The target is a DUF4143 domain-containing protein from Corynebacterium.

Target sequence: MLGANNQKLKEDLLTTGFLFESAVVHDLRIMVEALGGKIYHYRDSNGHEIDAVLTFPDGRWAAVEIKLGAKAALNAQDSLKKAVAQIKAAQPPAFLAIISGNGPTLTLGENTITFPLSSLGWHGK

Starting nanobody sequence: QVQLVESGGGSVQPGESLRLSCQASGRDTDLNAMAWYRQAPGKQRELVARINKSEIEIYGDSAWGRFTISRDNTRNTVYLQMTSLNVEDTAVYYCNGQNYAGFFVPPGDSYWGRGTQVTVSS

Co-folded model of the target and the binder:
């Protein structure tokens, strides 16, 4: 096994994941702003991050994780819920979402859904 | 009853760093959340970053990956470490403080500093 090839592969995967996250955030921002909302990024003192926190004028909010790979998306639910539990807000999140590159569309539990990026653009960009 | 005073602004070249500070003084300086906003000419004021007493941070899209907010509750001070500055970061940066939690809502009853200019130009 060649260590240099493993390093290059890891760097390429990290770069691709970063580009994918940036593209998803761009699309989310357009949609959220069209609805009068705002998009933010979350970090806590334990290093937990939420890729996008969406807020809307009526006080509703949502949290979104972004994972390029379908397996990573299916495994992200617990981490997302832990980060959301630390957010003090007037009401619970309206939904939690995990957006993937090509994963399935599934309900992962109460108010949590995963779906591919192509589903985000379906209804009126 | 709270006064917010920003410092650390200035002129820098693209790619450089600045650290902004904002100190709260006056009565009831134990603010639940502190934040940095900015306003570039001709644009609306936008959130850069916000931090609460539990050190939970949120960032506006333009700041993510480049700026870091932190606070020192013993000195009632909030900081913004800005790195990889570019021309689009040129703006007046305002400190904001809020006594009541509204983590994701715009500040209602809140305190504003007078702002500090950051200029990024070659």
């Amino acid at each position: 096994m060649l260590g240099a090839n493993n390093q290059k592969l890891k760097e390429d995967l990290l770069t691709t994941g970063f580009l994918f996250e940036s593209a998803v955030v761009h699309d989310l921002r357009i949609m959220v702003e069209a609805l009068g909302g705002k998009i933010y990024h979350y970090r806590d003192s334990n290093g937990h991050e939420i890729d996008a926190v969406l807020t809307f004028p009526d006080g509703r909010w949502a949290a979104v994780e972004i994972k390029l790979g379908a397996k990573a998306a299916l495994n992200a639910q617990d981490s997302l819920k832990k980060a959301v539990a630390q957010i003090k807000a007037a009401q619970p999140p309206a939904f939690l979402a995990i957006i993937s590159g090509n994963g399935p569309t599934l309900t992962l539990g109460e108010n949590t859904i995963t779906f591919p990026l192509s589903s985000l653009g379906w209804h009126g960009k | 009853q709270v006064q917010l005073v920003e410092s650390g602004g200035g002129s820098v070249q693209p790619g450089e760093s600045l650290r902004l500070s904002c100190q709260a003084s006056g009565r009831d300086t134990d603010l639940n959340a502190m934040a940095w906003y900015r306003q570039a000419p001709g644009k609306q004021r936008e959130l850069v970053a916000r931090i609460n007493k539990s050190e939970i941070e949120i960032y506006g899209d333009s700041a993510w990956g480049r700026f870091t907010i932190s606070r020192d509750n013993t000195r009632n001070t909030v900081y913004l470490q800005m790195t990889s500055l570019n021309v689009e970061d040129t703006a007046v940066y305002y400190c904001n403080g809020q006594n009541y939690a509204g983590f994701f809502v715009p500040p209602g009853d809140s305190y504003w500093g007078r702002g500090t200019q950051v200029t990024v130009s070659s």

All structures and binding effects here are computed predictions, not measurements.

## Mutant 1

In the binder's CDR3, F to R at position 103 is predicted to reduce affinity. F103 rests against target Y42 and I87, whereas the mutant cannot be placed reliably. A charged side chain probably suits this hydrophobic patch poorly. The starting design remains the baseline.

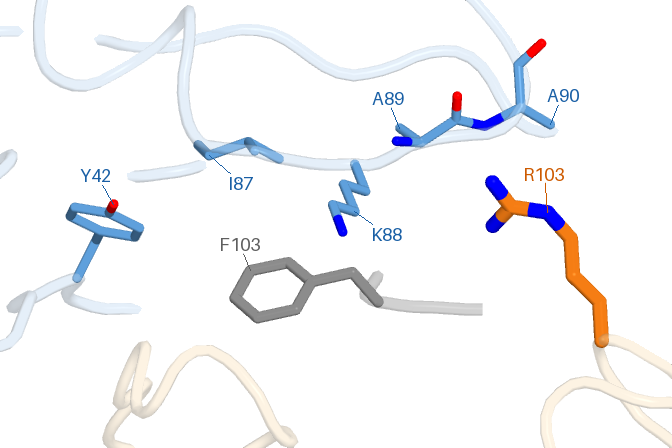
F (gray) to R (orange) at position 103, overlaid on the baseline pose, with target Y42, I87 and K88 in blue. These views use one predicted model apiece and draw its polar contacts as dashes; the text counts only contacts that most of the models share.

## Mutant 2

According to the model, combining S to T at position 54, I to V at 56, E to S at 57 and F to Y at 104 likely diminishes binding. No dependable pose emerges. Serine cannot keep E57's salt bridge to target R43, and tyrosine brings a hydroxyl to F104's largely nonpolar site. Either could contribute.

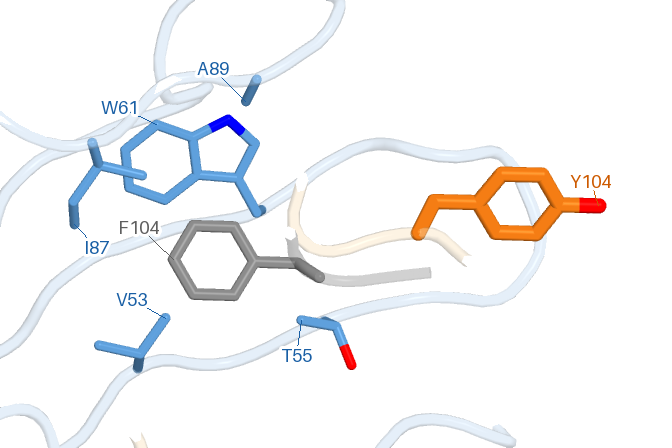
F to Y at position 104, overlaid on the baseline pose beside target V53, T55 and W61.

## Mutant 3

Consider Y to E at position 59 with F to N at 104, which tends to worsen predicted binding. The pose is uncertain, but small, polar asparagine seems a poor replacement for a ring touching target V53, T55, W61, I87 and A89. Its effect cannot be separated from that of position 59.

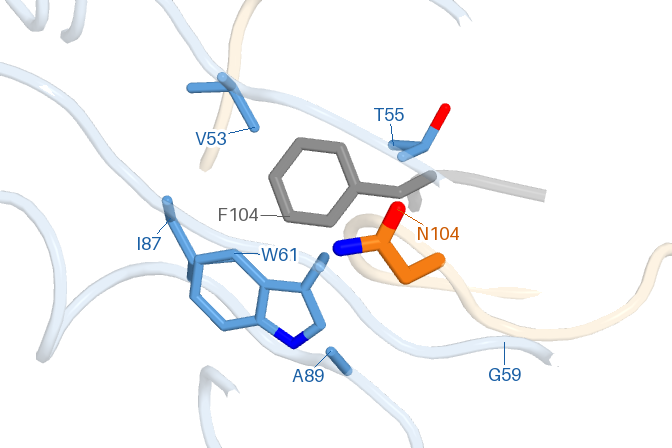
F to N at position 104, overlaid on the baseline pose beside target V53, W61 and I87.

## Mutant 4

With E to I at position 57 and F to L at 104, the binder is expected to bind worse. Leucine stays hydrophobic, while isoleucine removes the charge that pairs with target R43. The lost charge is a plausible cause, though there is no trustworthy pose to check.

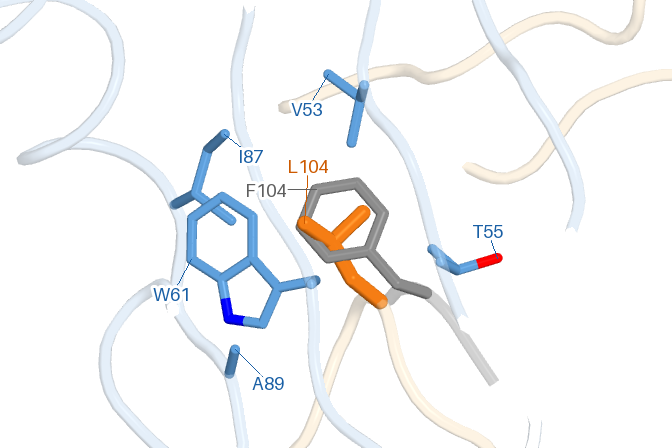
F to L at position 104, with target V53, T55 and W61.

## Mutant 5

The combination of S to D at position 54, I to L at 56, Y to D at 59 and F to L at 103 is computed to reduce affinity. Binder I56 and F103 both lean on target Y42, so reshaping them together may loosen that packing. The mutant's own contacts are unresolved.

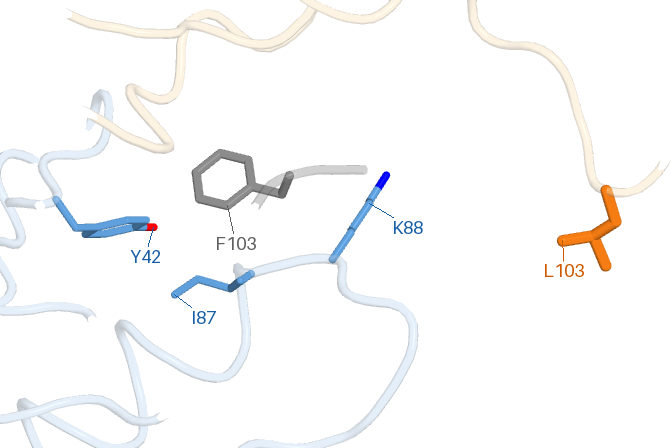
F to L at position 103, overlaid on the baseline pose beside target Y42, I87 and K88.

## Mutant 6

The model suggests that S to V at position 54, I to F at 58, Y to E at 59 and F to Q at 103 together likely diminish binding. No convincing complex forms. A ring at 58 might crowd target Y40, and glutamine gives up aromatic packing against target Y42 and I87.

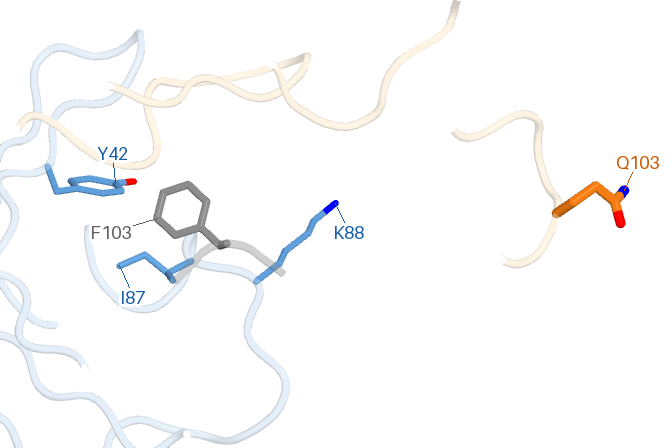
F to Q at position 103, overlaid on the baseline pose beside target Y42, I87 and K88.

## Mutant 7

Consider I to L at position 58 with G to D at 102, which greatly improves predicted binding. Leucine branches farther from the backbone and extends the contact with target Y40 to Y42 and V53. Aspartate meets target A89, where glycine had no stable partner, and may also stiffen CDR3. Binder F103 loses contact with target Y42. Neither substitution is tested alone, and both enter the new baseline.

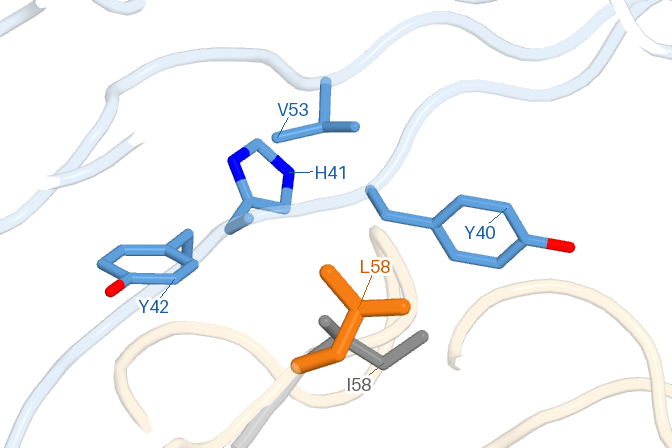
I to L at position 58, with target Y40, Y42 and V53.

## Mutant 8

With Y to P at position 59 and A to G at 101, the binder is expected to bind far worse. Its placement becomes uncertain. Y59 shares a backbone hydrogen bond with target H41, and proline, lacking an amide hydrogen, probably disrupts this strand pairing. Binder A101 only grazes target K88, though glycine could loosen the loop.

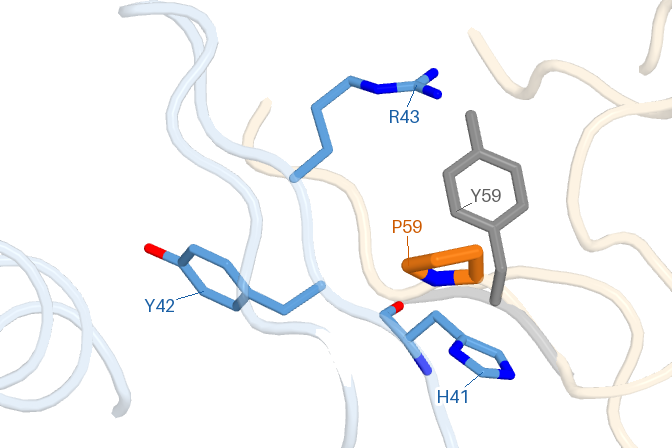
Y to P at position 59, overlaid on the baseline pose beside target H41, Y42 and R43.

## Mutant 9

In the modelled complex, I to K at position 56 is roughly affinity-neutral. Lysine keeps the contacts with target Y42 and Q86, perhaps through its long carbon chain, and adds D44. Binder Y59 gains a hydrogen bond to target R43, while binder F103 replaces L58 against target Y42. These shifts apparently balance, and the baseline stands.

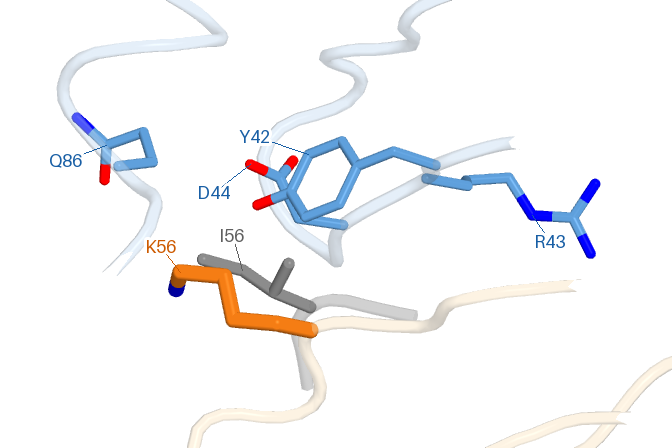
I to K at position 56, with target Y42, D44 and Q86.

## Mutant 10

According to the model, N to T at position 52, I to P at 56, D to N at 102 and F to L at 104 together likely diminish binding. Proline loses target Q86, leucine loses target T55, and asparagine still touches target A89 but carries no charge. Position 52 has no lasting contact either way. No single cause can be assigned.

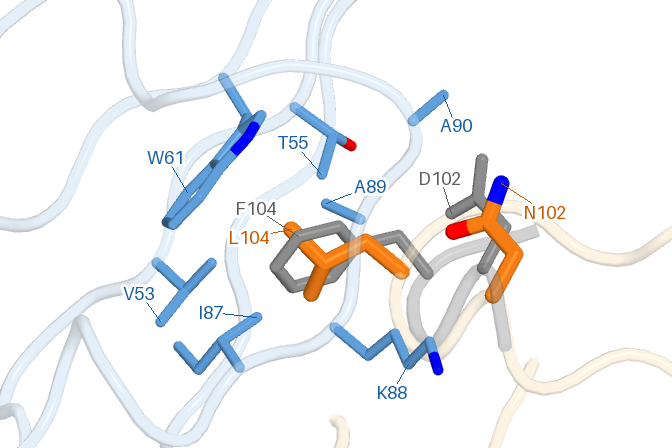
F to L at position 104 and D to N at 102, with target V53, T55, W61 and A89.

## Mutant 11

Take F to H at position 103, which tends to worsen predicted binding. Histidine retains the backbone hydrogen bond with target K88, adds another, and lies against target I87 and K88, while binder L58 loses target V53. The contacts do not clearly explain the decline, but the site may prefer a less polar ring.

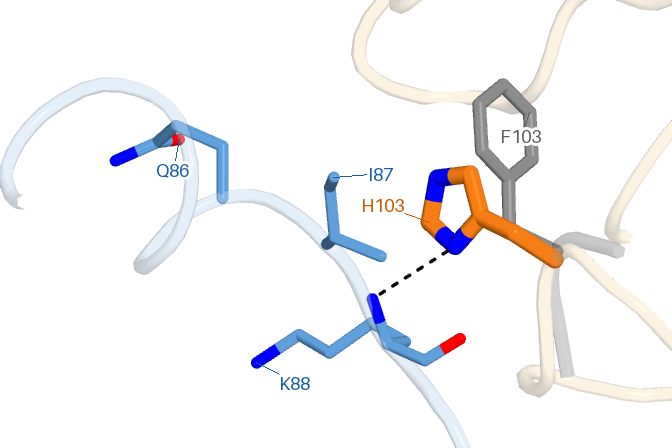
F to H at position 103, with target Q86, I87 and K88.

## Mutant 12

With Y to F at position 59 and D to S at 102, the binder is expected to bind worse. Phenylalanine preserves the backbone bond to target H41 and touches R43, but serine only brushes target A89, where aspartate sat closely. Binder E57 and L58 also lose packing against target R43 and V53, respectively. A looser fit may be responsible.

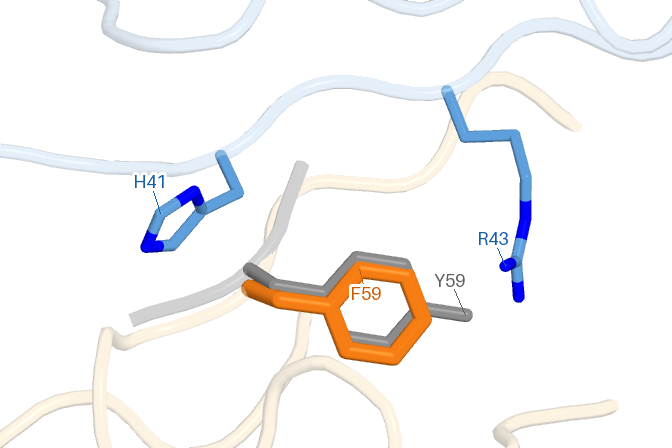
Y to F at position 59, with target H41 and R43.

## Mutant 13

On its own, F to L at position 104 is predicted to enhance affinity. Leucine gives up target T55 but keeps V53, W61, I87 and A89, so the smaller hydrophobic side chain may simply fit more comfortably. It joins the baseline. Mutants 4 and 10 also contain it, a reminder that a weaker combination can hide a useful substitution.

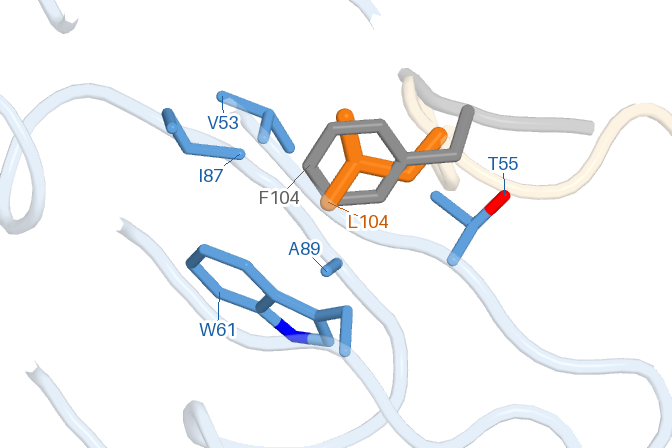
F to L at position 104, with target V53, T55, W61, I87 and A89.

## Mutant 14

The model suggests that D to E at position 102 likely has little effect on binding. In this baseline, D102 touches target A89 and A90 and hydrogen-bonds to the A90 backbone. Glutamate keeps only the packing against A90, so the shared negative charge may matter more than that bond. Aspartate stays.

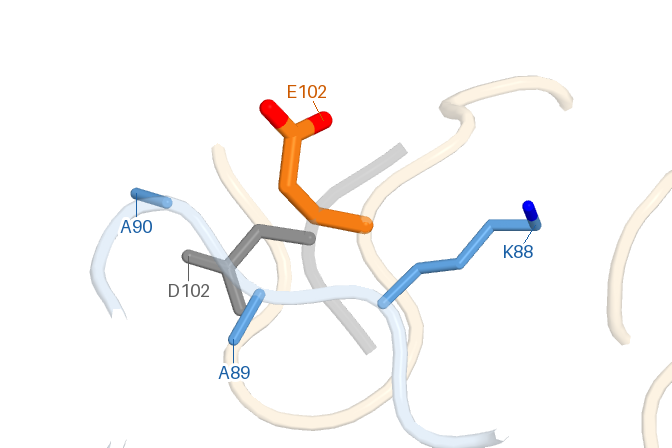
D to E at position 102, with target K88, A89 and A90.

## Mutant 15

Consider E to G at position 55 with D to S at 102, which sharply worsens predicted binding. Position 55 only skims target R43, D44 and S45 before and after, although glycine may make CDR2 more flexible. Serine loses aspartate's packing and its hydrogen bond to target A90. Alongside mutant 12, this suggests that serine serves poorly at 102, without isolating it.

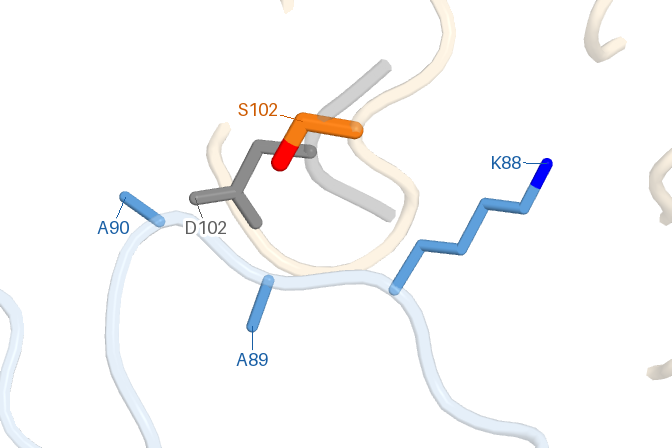
D to S at position 102, with target K88, A89 and A90.

## Mutant 16

With E to D at position 55, I to Q at 56, A to D at 101 and S to Q at 110, the binder is expected to bind better. D55 turns a glancing contact into a backbone hydrogen bond with target S45. Q56 stays against target Y42, shifts its other packing to I87 and K88, and hydrogen-bonds to the Q86 and K88 backbones, which isoleucine's side chain cannot do. D101 forms a salt bridge with target K88, which alanine scarcely reached. Position 110 remains without a stable partner.

Nearby, binder F103 gains target Y42, V53 and W61, as binder L104 withdraws from V53 and I87. The new polar contacts plausibly account for the gain as a group, and all four substitutions enter the baseline.

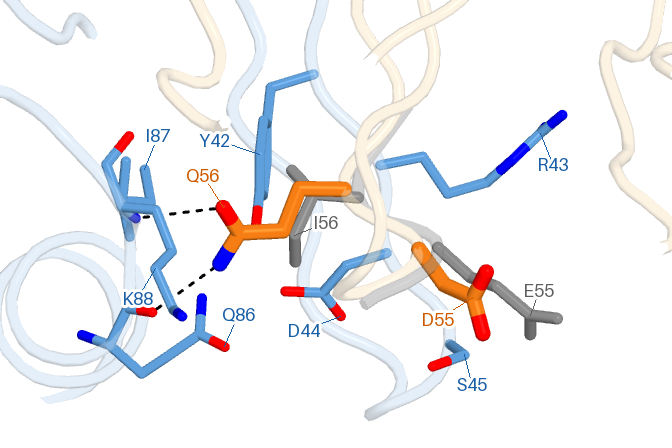
I to Q at position 56 and E to D at 55, with target Y42, S45, Q86 and K88.

## Mutant 17

The combination of S to Q at position 54, Q to L at 56, E to W at 57 and L to M at 104 is computed to reduce affinity greatly. No reliable pose is found. Leucine cannot reproduce glutamine's side-chain hydrogen bonding near target Q86 and K88, and tryptophan cannot form the salt bridge to target R43. Both losses may contribute, and the baseline is kept.

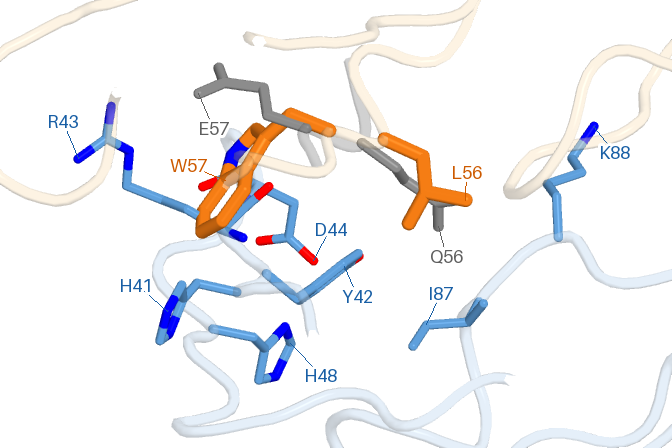
Q to L at position 56 and E to W at 57, overlaid on the baseline pose beside target Y42, R43 and K88.

## What the target wants

Mutant 16 is the best design overall and is predicted to bind far better than the start. It carries D55, Q56, L58, D101, D102, L104 and Q110.

Final sequence: QVQLVESGGGSVQPGESLRLSCQASGRDTDLNAMAWYRQAPGKQRELVARINKSDQELYGDSAWGRFTISRDNTRNTVYLQMTSLNVEDTAVYYCNGQNYDDFLVPPGDQYWGRGTQVTVSS

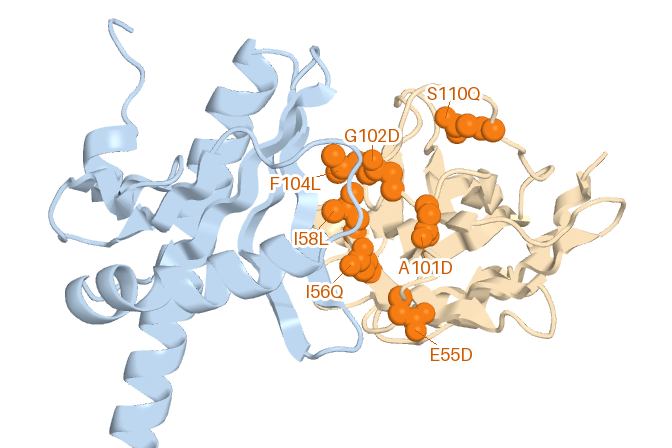
The final complex, with the target pale blue, the binder pale orange and the substituted side chains as orange spheres.

The predictions favor a CDR2 whose backbone at positions 55, 57 and 59 pairs with target S45, R43 and H41. Its preferred side chains are an acid at 57 for target R43, leucine at 58 for target Y40 and V53, and a glutamine at 56 that both packs and hydrogen-bonds. Binder framework residues L47, D61 and W64 add contacts with target Y40, R29 and H41, but their substitution is untested.

In CDR3, the predictions favor acids at 101 and 102, beside target K88 to A90, followed by phenylalanine at 103 and leucine at 104 to cover the hydrophobic surface around target Y42, V53, W61 and I87. They disfavor polar or charged residues at 103. On the less direct evidence of combined substitutions, they also argue against polar residues at 104, serine at 102, proline or an acid at 59, and removing the charge at 57.